# An antibody Fv against Streptococcus 50S ribosomal protein L19

Target, 50S ribosomal protein L19 from Streptococcus: MKLEINNNIQIDNETEMIHEIHDCQFIEKGSYVYLNYINAEGERVVIKANHEELLMTRFSNPKSVMRFHRETPALVNIPTPLGVQHLITETSHYQFDLSQQRLHINYVLKQTETGDCFANYELRIQWY

Starting Fv, with heavy (HC) and light (LC) chains each numbered sequentially: VH: QVQLQESGPGLVKPSQTLSLTCSFSGFSVDEIGTEIGWIRQPSGKGLEWLAYIYWDDKTFYNPSLKSRLTISKDTSKNQVSLKITSVTAADTAVYFCARAHLVIIRYWGQGTLVTVSS VL: DIQMTQSTSSLSASVGDRVTITCRASQRISRSLAWYQQKPGKAVKLLIYYAYVLRSGVPSRFSGSGSGTDYTLTISSLQQEDFATYFCQQYYTLPVTFGQGTKLEIK

The predicted pose of the binder on its target:
Amino acid sequence: MKLEINNNIQIDNETEMIHEIHDCQFIEKGSYVYLNYINAEGERVVIKANHEELLMTRFSNPKSVMRFHRETPALVNIPTPLGVQHLITETSHYQFDLSQQRLHINYVLKQTETGDCFANYELRIQWY
Amino acid sequence: QVQLQESGPGLVKPSQTLSLTCSFSGFSVDEIGTEIGWIRQPSGKGLEWLAYIYWDDKTFYNPSLKSRLTISKDTSKNQVSLKITSVTAADTAVYFCARAHLVIIRYWGQGTLVTVSS
Amino acid sequence: DIQMTQSTSSLSASVGDRVTITCRASQRISRSLAWYQQKPGKAVKLLIYYAYVLRSGVPSRFSGSGSGTDYTLTISSLQQEDFATYFCQQYYTLPVTFGQGTKLEIK
């Protein structure tokens, strides 16, 4: 089974895309789906999602967790060479379509202290 | 449109302080996510990172030069400055300012040559 | 500090050639790798970051690849404007460090 990830990143008036395709395992358990894969660095990644939220966990040192919730801001940690940045994802669109095997999330990253955003993102996840 | 312009003295005598200024158009240095850095290139040599200053005023210096470097931001003038104390001939280089986003340099100035000579 | 090595300092090629420039890190850098183009009298340009993400406005003939310690920049069909010096840079840890550059010259 294949997993395709597209994340369109808008910084200023410029748009760039992270595009990845992985072999994955798909599991349904309770109200959640799980997509498990190994990234190009040899690290395990788990995407856990339902109609309300998505968590993407990369098992690196330290572990990286991206969180998205349809209605509420979610805390995230972004590793940088200058330390781990503690930010918020604010989701403006969240669509989970299990029949089409797709997730579509529009979000911004925000600084918790000011509420201003770093960048705008459009995340698309598809498995087939 | 984002533009960066370096300004420097051209010539500095040994043991003096080198002062460089970068002026910006198309953005404000206090905008969230703005990171400003200085990089230099000695003649015929590679690029060397000197310092970063963040939108929240955090500063980071290359450890090899950190005791001689000061980076500062002047929001009212929309400028970032770099000072290098006790210069020698080894500090002769083209100096670039740069704007980064999450440490990735997206914009560079054209550079300004500084020569350290008697 | 992470040392970045470009084993080739100068490379001769003709317009239309496929060119590959290599960069090696002294340790794994988790694809935190950028490529820059430098021409005399011009501002340095970001071409690629995260080893493979093409900067907006950079021609699609440029591509990047690699993981771990070994990374490459490829120009699929060299154009006249592509003769320049190319630097890799790691941004995995401070101090950020650059390769010494590969000068691409007309054959």

All structures and outcomes here are computational predictions, and none has been confirmed by experiment.

## CDR-H1 and the surface around CDR-L2

Step 1, HC p.Gly33Phe + LC p.Tyr49Asn, ranks worse than the starting design, which remains the incumbent, the best design so far. In CDR-H1, HC Gly33 only grazes target Phe118, whereas phenylalanine lies against target Gln85, Leu87 and Phe118. HC Trp55, however, loses its own contact with that last residue. In the framework, LC Asn49 keeps the hydrogen bond to target Glu16 but lacks the tyrosine's packing, and LC Arg55 and Ser56 lose their bonds to the same glutamate. Either edit could be responsible.

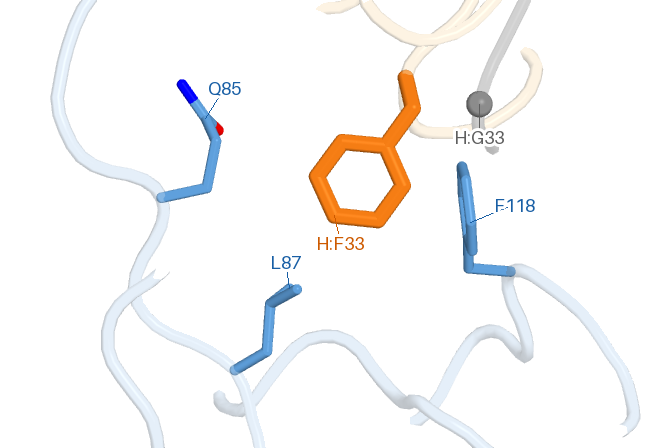
HC p.Gly33Phe, with the old residue in gray, the new side chain in orange, and target Gln85, Leu87 and Phe118 in blue. Dashes in these pictures mark polar contacts in a single prediction; a bond that most other predictions lack is treated as absent in the text.

Step 2, LC p.Tyr52Arg in CDR-L2, is predicted to weaken binding. Tyrosine rests on target Ile18 and hydrogen-bonds to target Glu20. Arginine might be expected to pair with that glutamate, yet it bonds only to the backbone of target His19. The site probably suits a ring that combines nonpolar surface with a well-placed hydroxyl.

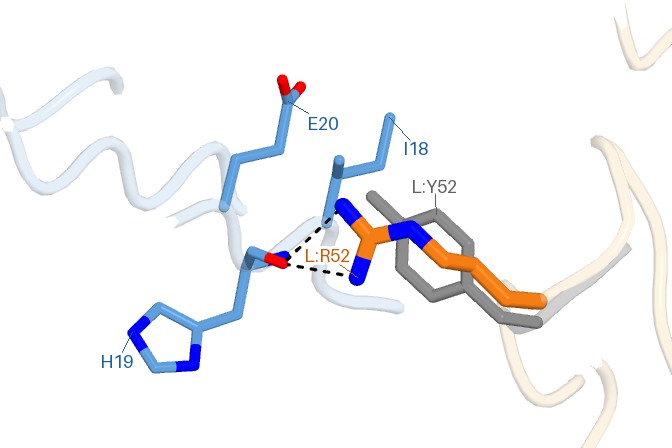
LC p.Tyr52Arg beside target Ile18, His19 and Glu20.

In step 3, HC p.Arg106Asn + LC p.Arg55Ser is strongly disfavored by the calculation. Both arginines, in CDR-H3 and CDR-L2 respectively, form salt bridges with Glu14 and Glu16 on an acidic target strand. With short, neutral replacements, the Fv cannot be placed reliably, so there are no new contacts to read. Lost charge pairing is the likely cause, though each edit's share is unknown.

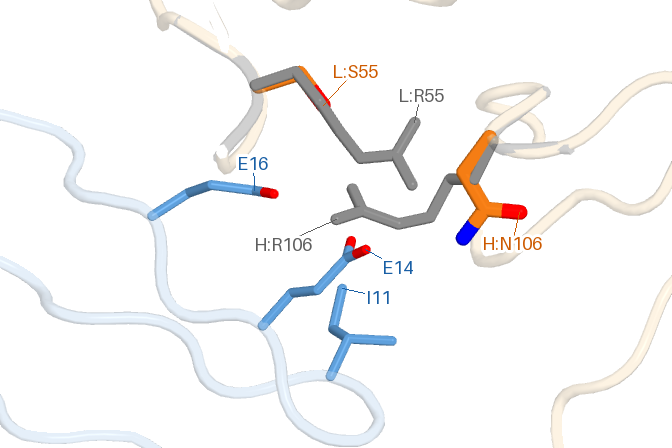
HC p.Arg106Asn + LC p.Arg55Ser laid onto the incumbent's pose, near target Ile11, Glu14 and Glu16.

Step 4, HC p.Gly33Trp + LC p.Leu54His, ranks about level with the incumbent and is not kept. Tryptophan reaches target Leu87, Gln111 and Phe118, but HC Ile32 and Trp55 come away from target Phe118, and HC Tyr107 loses its hydrogen bond to target Glu14. The bulky ring may simply trade old contacts for new ones. LC position 54 only skirts target Glu16 with either side chain.

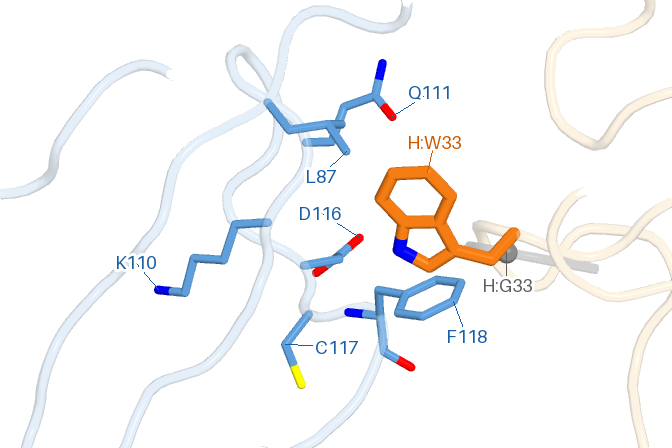
HC p.Gly33Trp among target residues including Leu87, Gln111 and Phe118.

## CDR-L1, CDR-H2 and CDR-H3

Step 5, HC p.Leu102Met + LC p.Ser30Arg, ranks better and becomes the incumbent. In CDR-L1, serine hardly reaches target Glu41 and Arg58. The longer arginine lies against both and forms a salt bridge with target Glu43, although it brings like charge close to target Arg58. In CDR-H3, methionine gives up leucine's packing on target Phe118 and has no consistent partner at this stage. The contacts point to the arginine as the source of the gain, but the edits are not tested separately.

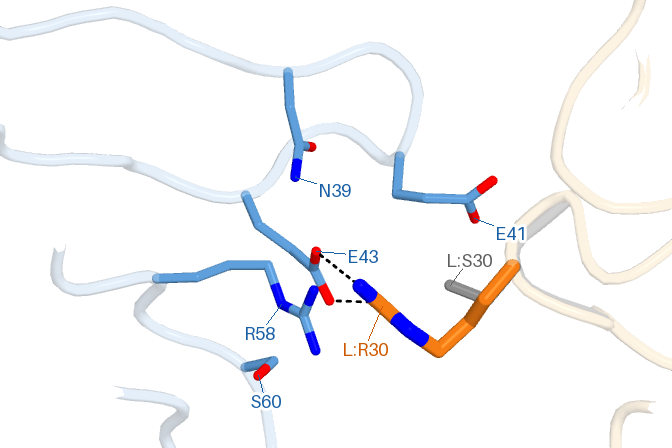
LC p.Ser30Arg near target Glu41, Glu43 and Arg58.

Step 6 makes HC p.Phe60Gly + HC p.Arg99Thr, and the design ranks far worse. Glycine removes the CDR-H2 ring that covers target Leu82. In CDR-H3, threonine loses arginine's salt bridge to target Asp12 and merely brushes target Leu82. The Fv also adopts a different pose, suggesting that one or both original residues help orient it.

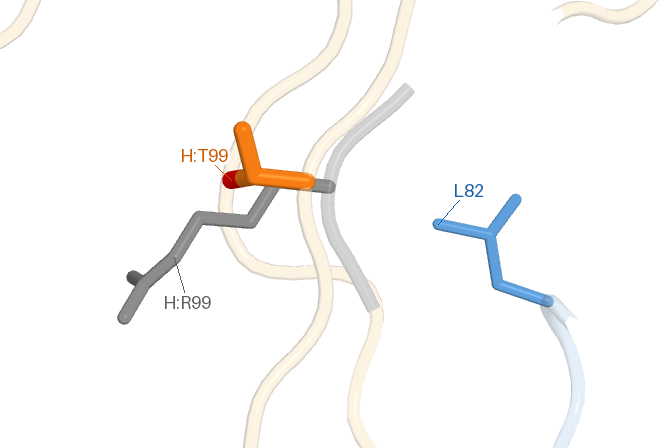
HC p.Arg99Thr near target Leu82, with the earlier binder laid onto the new pose.

Step 7, LC p.Arg31Asn, is disfavored by the calculation. This CDR-L1 arginine has only marginal contact with target Glu20, Ala40 and Glu41, and asparagine just grazes the last of these. Direct contacts do not explain the result, although a positive charge could attract the nearby glutamates without forming a salt bridge.

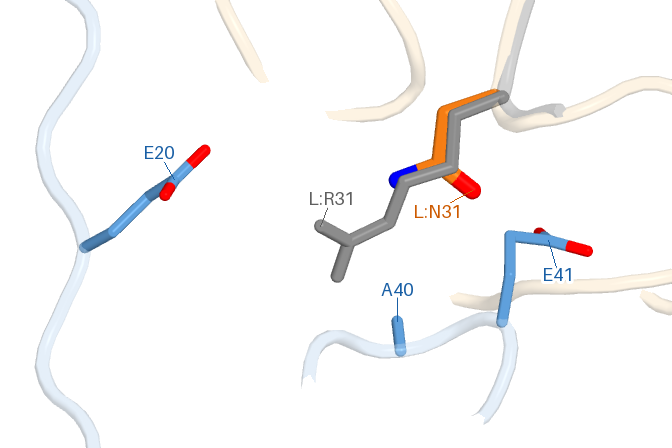
LC p.Arg31Asn with target Glu20, Ala40 and Glu41.

In step 8, HC p.Trp55Tyr + HC p.His101Arg is predicted to strengthen binding, and both edits carry forward. In CDR-H2, tyrosine retains tryptophan's contact with target Phe118 while adding packing and a hydrogen bond to target Gln111. In CDR-H3, arginine preserves histidine's contact with target Ile11 and its hydrogen bond to the backbone of target Phe118, and adds a salt bridge to target Asp12. Nearby, HC Tyr54 gains a hydrogen bond to target Gln85. Each edit adds a polar interaction while keeping existing contacts, so either or both may contribute.

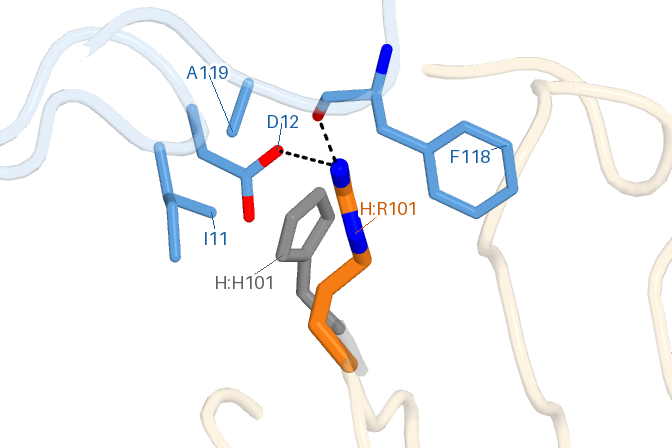
HC p.His101Arg beside target Ile11, Asp12 and Phe118.

## CDR-L3 and CDR-H1

Step 9, LC p.Tyr92Asp + LC p.Thr93Asp, leaves the ranking essentially unchanged, and the incumbent stays. Both CDR-L3 positions sit at the fringe of target Pro81 before and after, which probably explains their tolerance. The salt bridge from LC Arg30 to target Glu43 disappears without evident cost, a reason for caution in crediting it for step 5.

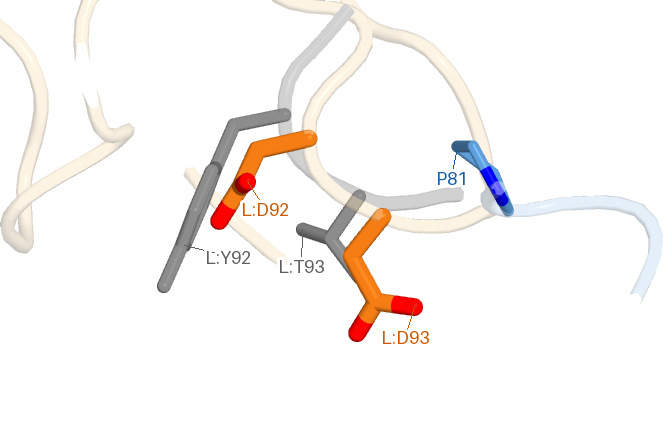
LC p.Tyr92Asp + LC p.Thr93Asp near target Pro81.

Step 10, HC p.Gly33Leu, is favored by the calculation and joins the incumbent. Where glycine scarcely meets target Phe118, leucine settles against target Gln85, Leu87 and Phe118. HC Arg101 also gains packing on target Phe118, and HC Arg106 a salt bridge to target Asp12, while LC contacts with target Ile18 and Pro81 drop away.

This single edit earns the credit, plausibly by filling space over a largely hydrophobic patch. Phenylalanine and tryptophan reach that patch too, but steps 1 and 4 include LC edits and still have HC Trp55, so they do not prove that rings are too large.

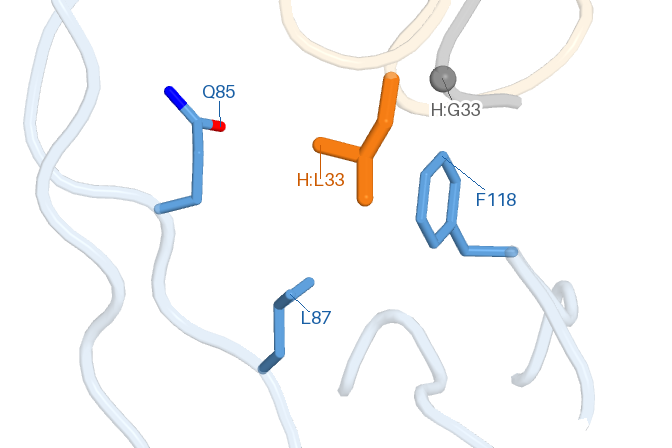
HC p.Gly33Leu with target Gln85, Leu87 and Phe118.

With HC p.Glu35Arg + LC p.Tyr50Ala, step 11 ranks far worse. HC position 35, in CDR-H1, touches target Leu82 with either side chain, and alanine in CDR-L2 removes only a faint contact with target Glu20. Elsewhere, packing is both gained and lost, with HC Ile32 leaving target Phe118, for example. These shifts do not clearly explain so large a drop. The charge reversal or the missing ring might disturb the Fv's own loops.

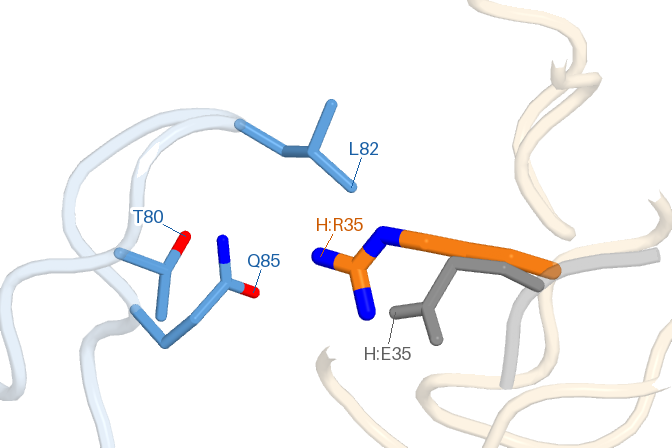
HC p.Glu35Arg near target Thr80, Leu82 and Gln85.

Step 12, HC p.Ile32Leu, makes no appreciable difference to the ranking and is set aside. At this CDR-H1 position, both isomers lie against target Gln111, Asp116, Cys117 and Phe118, so the site appears indifferent to where the side chain branches.

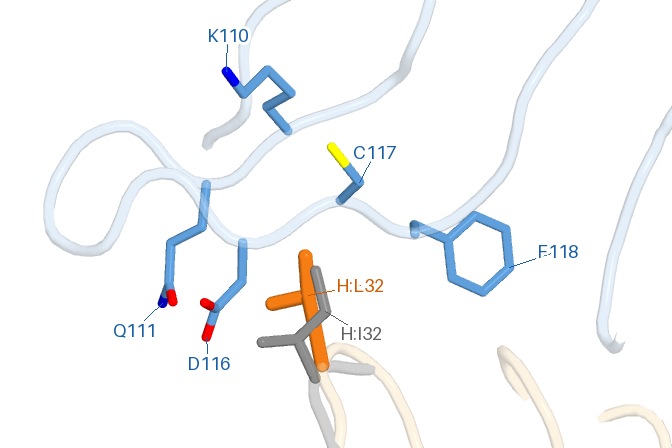
HC p.Ile32Leu beside target Gln111, Asp116, Cys117 and Phe118.

In step 13, HC p.Ile32Phe + LC p.Thr93Asp ranks about the same as the incumbent, which is retained. Phenylalanine keeps isoleucine's partners and extends to target Leu87 and Lys110, while LC position 93 stays at the edge of target Pro81. There seems to be room for a ring, but touching more residues does not necessarily improve predicted binding.

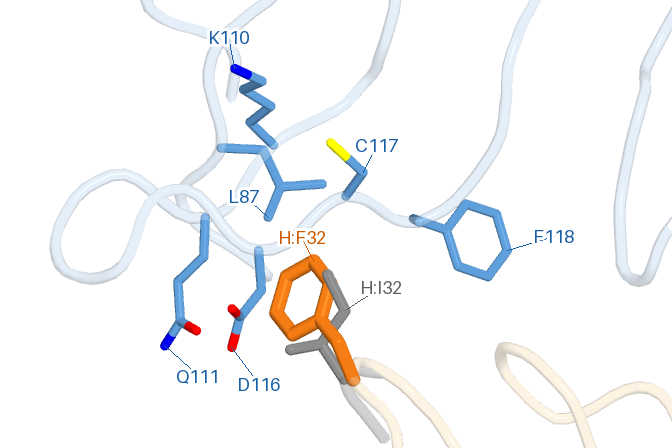
HC p.Ile32Phe among target Leu87, Lys110, Gln111, Asp116, Cys117 and Phe118.

Step 14, HC p.Leu33Ile, is roughly neutral in the calculation, so leucine stays. Isoleucine loses target Gln85 but still covers target Leu87 and Phe118, and the LC picks up contacts with target Glu20 and Ala40. Covering the hydrophobic pair may be the main job of HC position 33.

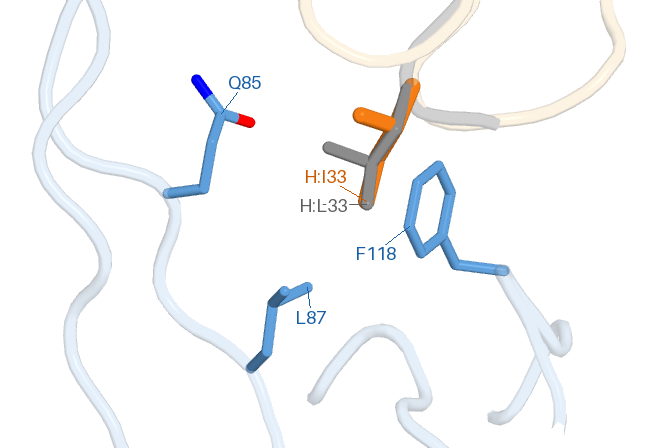
HC p.Leu33Ile with target Gln85, Leu87 and Phe118.

## CDR-H3 and the target's acidic stretch

Step 15, HC p.Arg101Asn + LC p.Val53Ser, is predicted to weaken binding greatly. Asparagine still touches target Phe118, but loses the hydrogen bond to its backbone, the packing on target Ile11 and the salt bridge to target Asp12. HC Arg106 also parts from target Asp12 and Glu14. LC position 53 only skims target Met17 and Ile18 after the edit and is similarly peripheral before it. The HC edit is thus the likelier cause, though it is not isolated.

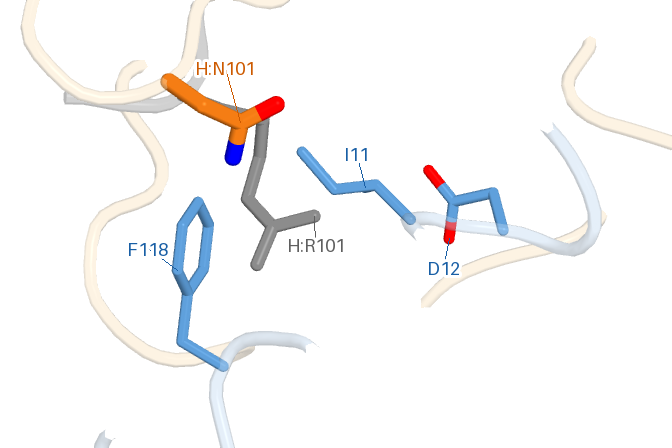
HC p.Arg101Asn beside target Ile11, Asp12 and Phe118.

Step 16 combines HC p.Arg106Lys + LC p.Leu94Ser, which the calculation strongly disfavors. Lysine keeps the salt bridges to target Glu14 and Glu16 but misses target Asp12, and LC Arg55 loses its bridge to target Glu16. Arginine's broad guanidinium group may span these carboxylates better than lysine's compact amine. However, serine in CDR-L3 also gives up leucine's contact with target Leu82 and only brushes target Pro81, so lost hydrophobic packing could matter as much.

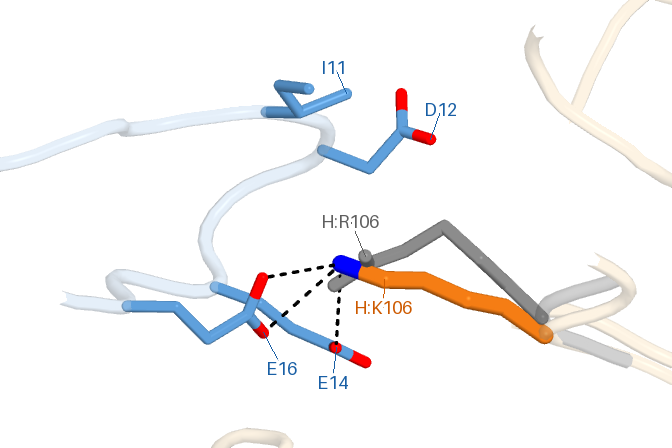
HC p.Arg106Lys near target Ile11, Asp12, Glu14 and Glu16.

## The whole interface

The best design is the incumbent from step 10, which ranks far better than the start and has a confidently predicted interface. It carries HC p.Gly33Leu + HC p.Trp55Tyr + HC p.His101Arg + HC p.Leu102Met + LC p.Ser30Arg.

Final Fv: VH: QVQLQESGPGLVKPSQTLSLTCSFSGFSVDEILTEIGWIRQPSGKGLEWLAYIYYDDKTFYNPSLKSRLTISKDTSKNQVSLKITSVTAADTAVYFCARARMVIIRYWGQGTLVTVSS VL: DIQMTQSTSSLSASVGDRVTITCRASQRIRRSLAWYQQKPGKAVKLLIYYAYVLRSGVPSRFSGSGSGTDYTLTISSLQQEDFATYFCQQYYTLPVTFGQGTKLEIK

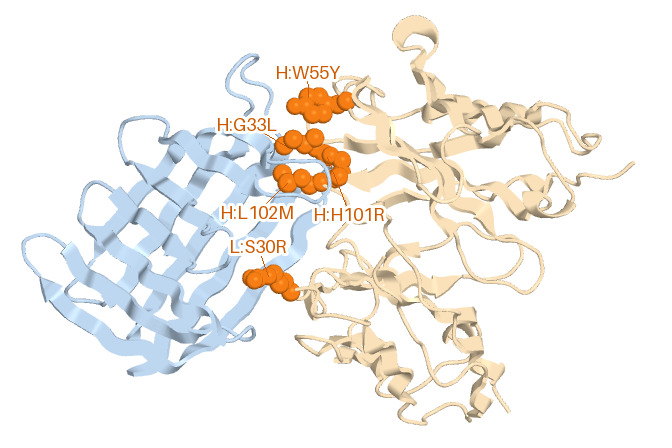
The final complex, with the target in pale blue, the binder in pale orange, and side chains that differ from the start as orange spheres.

The predictions favor positive charge facing the target's acidic residues. Arginines at HC 99, 101 and 106 and LC 55 serve target Asp12, Glu14 and Glu16, while those at LC 28, 30 and 31 lie near target Glu41 or Glu43. Charge alone is not enough: tyrosine is preferred to arginine at LC 52, beside target Glu20.

They also favor nonpolar cover for the hydrophobic patches. Leucine or isoleucine at HC 33 suits target Leu87 and Phe118, and HC 32 accepts isoleucine, leucine or phenylalanine. In the final model, HC Met102 reaches target Thr80 and Phe118, while HC Tyr54, Phe60 and Val103 and LC Leu94 gather around target Leu82. Tyrosines at HC 54 and 55 bond to the target's neighboring glutamines.

The changes to avoid, judged mostly from paired edits, are shortening or neutralizing the interface arginines, stripping the side chains around target Leu82, and reversing the charge at HC 35 together with removing the ring at LC 50. Peripheral LC positions 54, 92 and 93 tolerate the edits tried but show no predicted gain.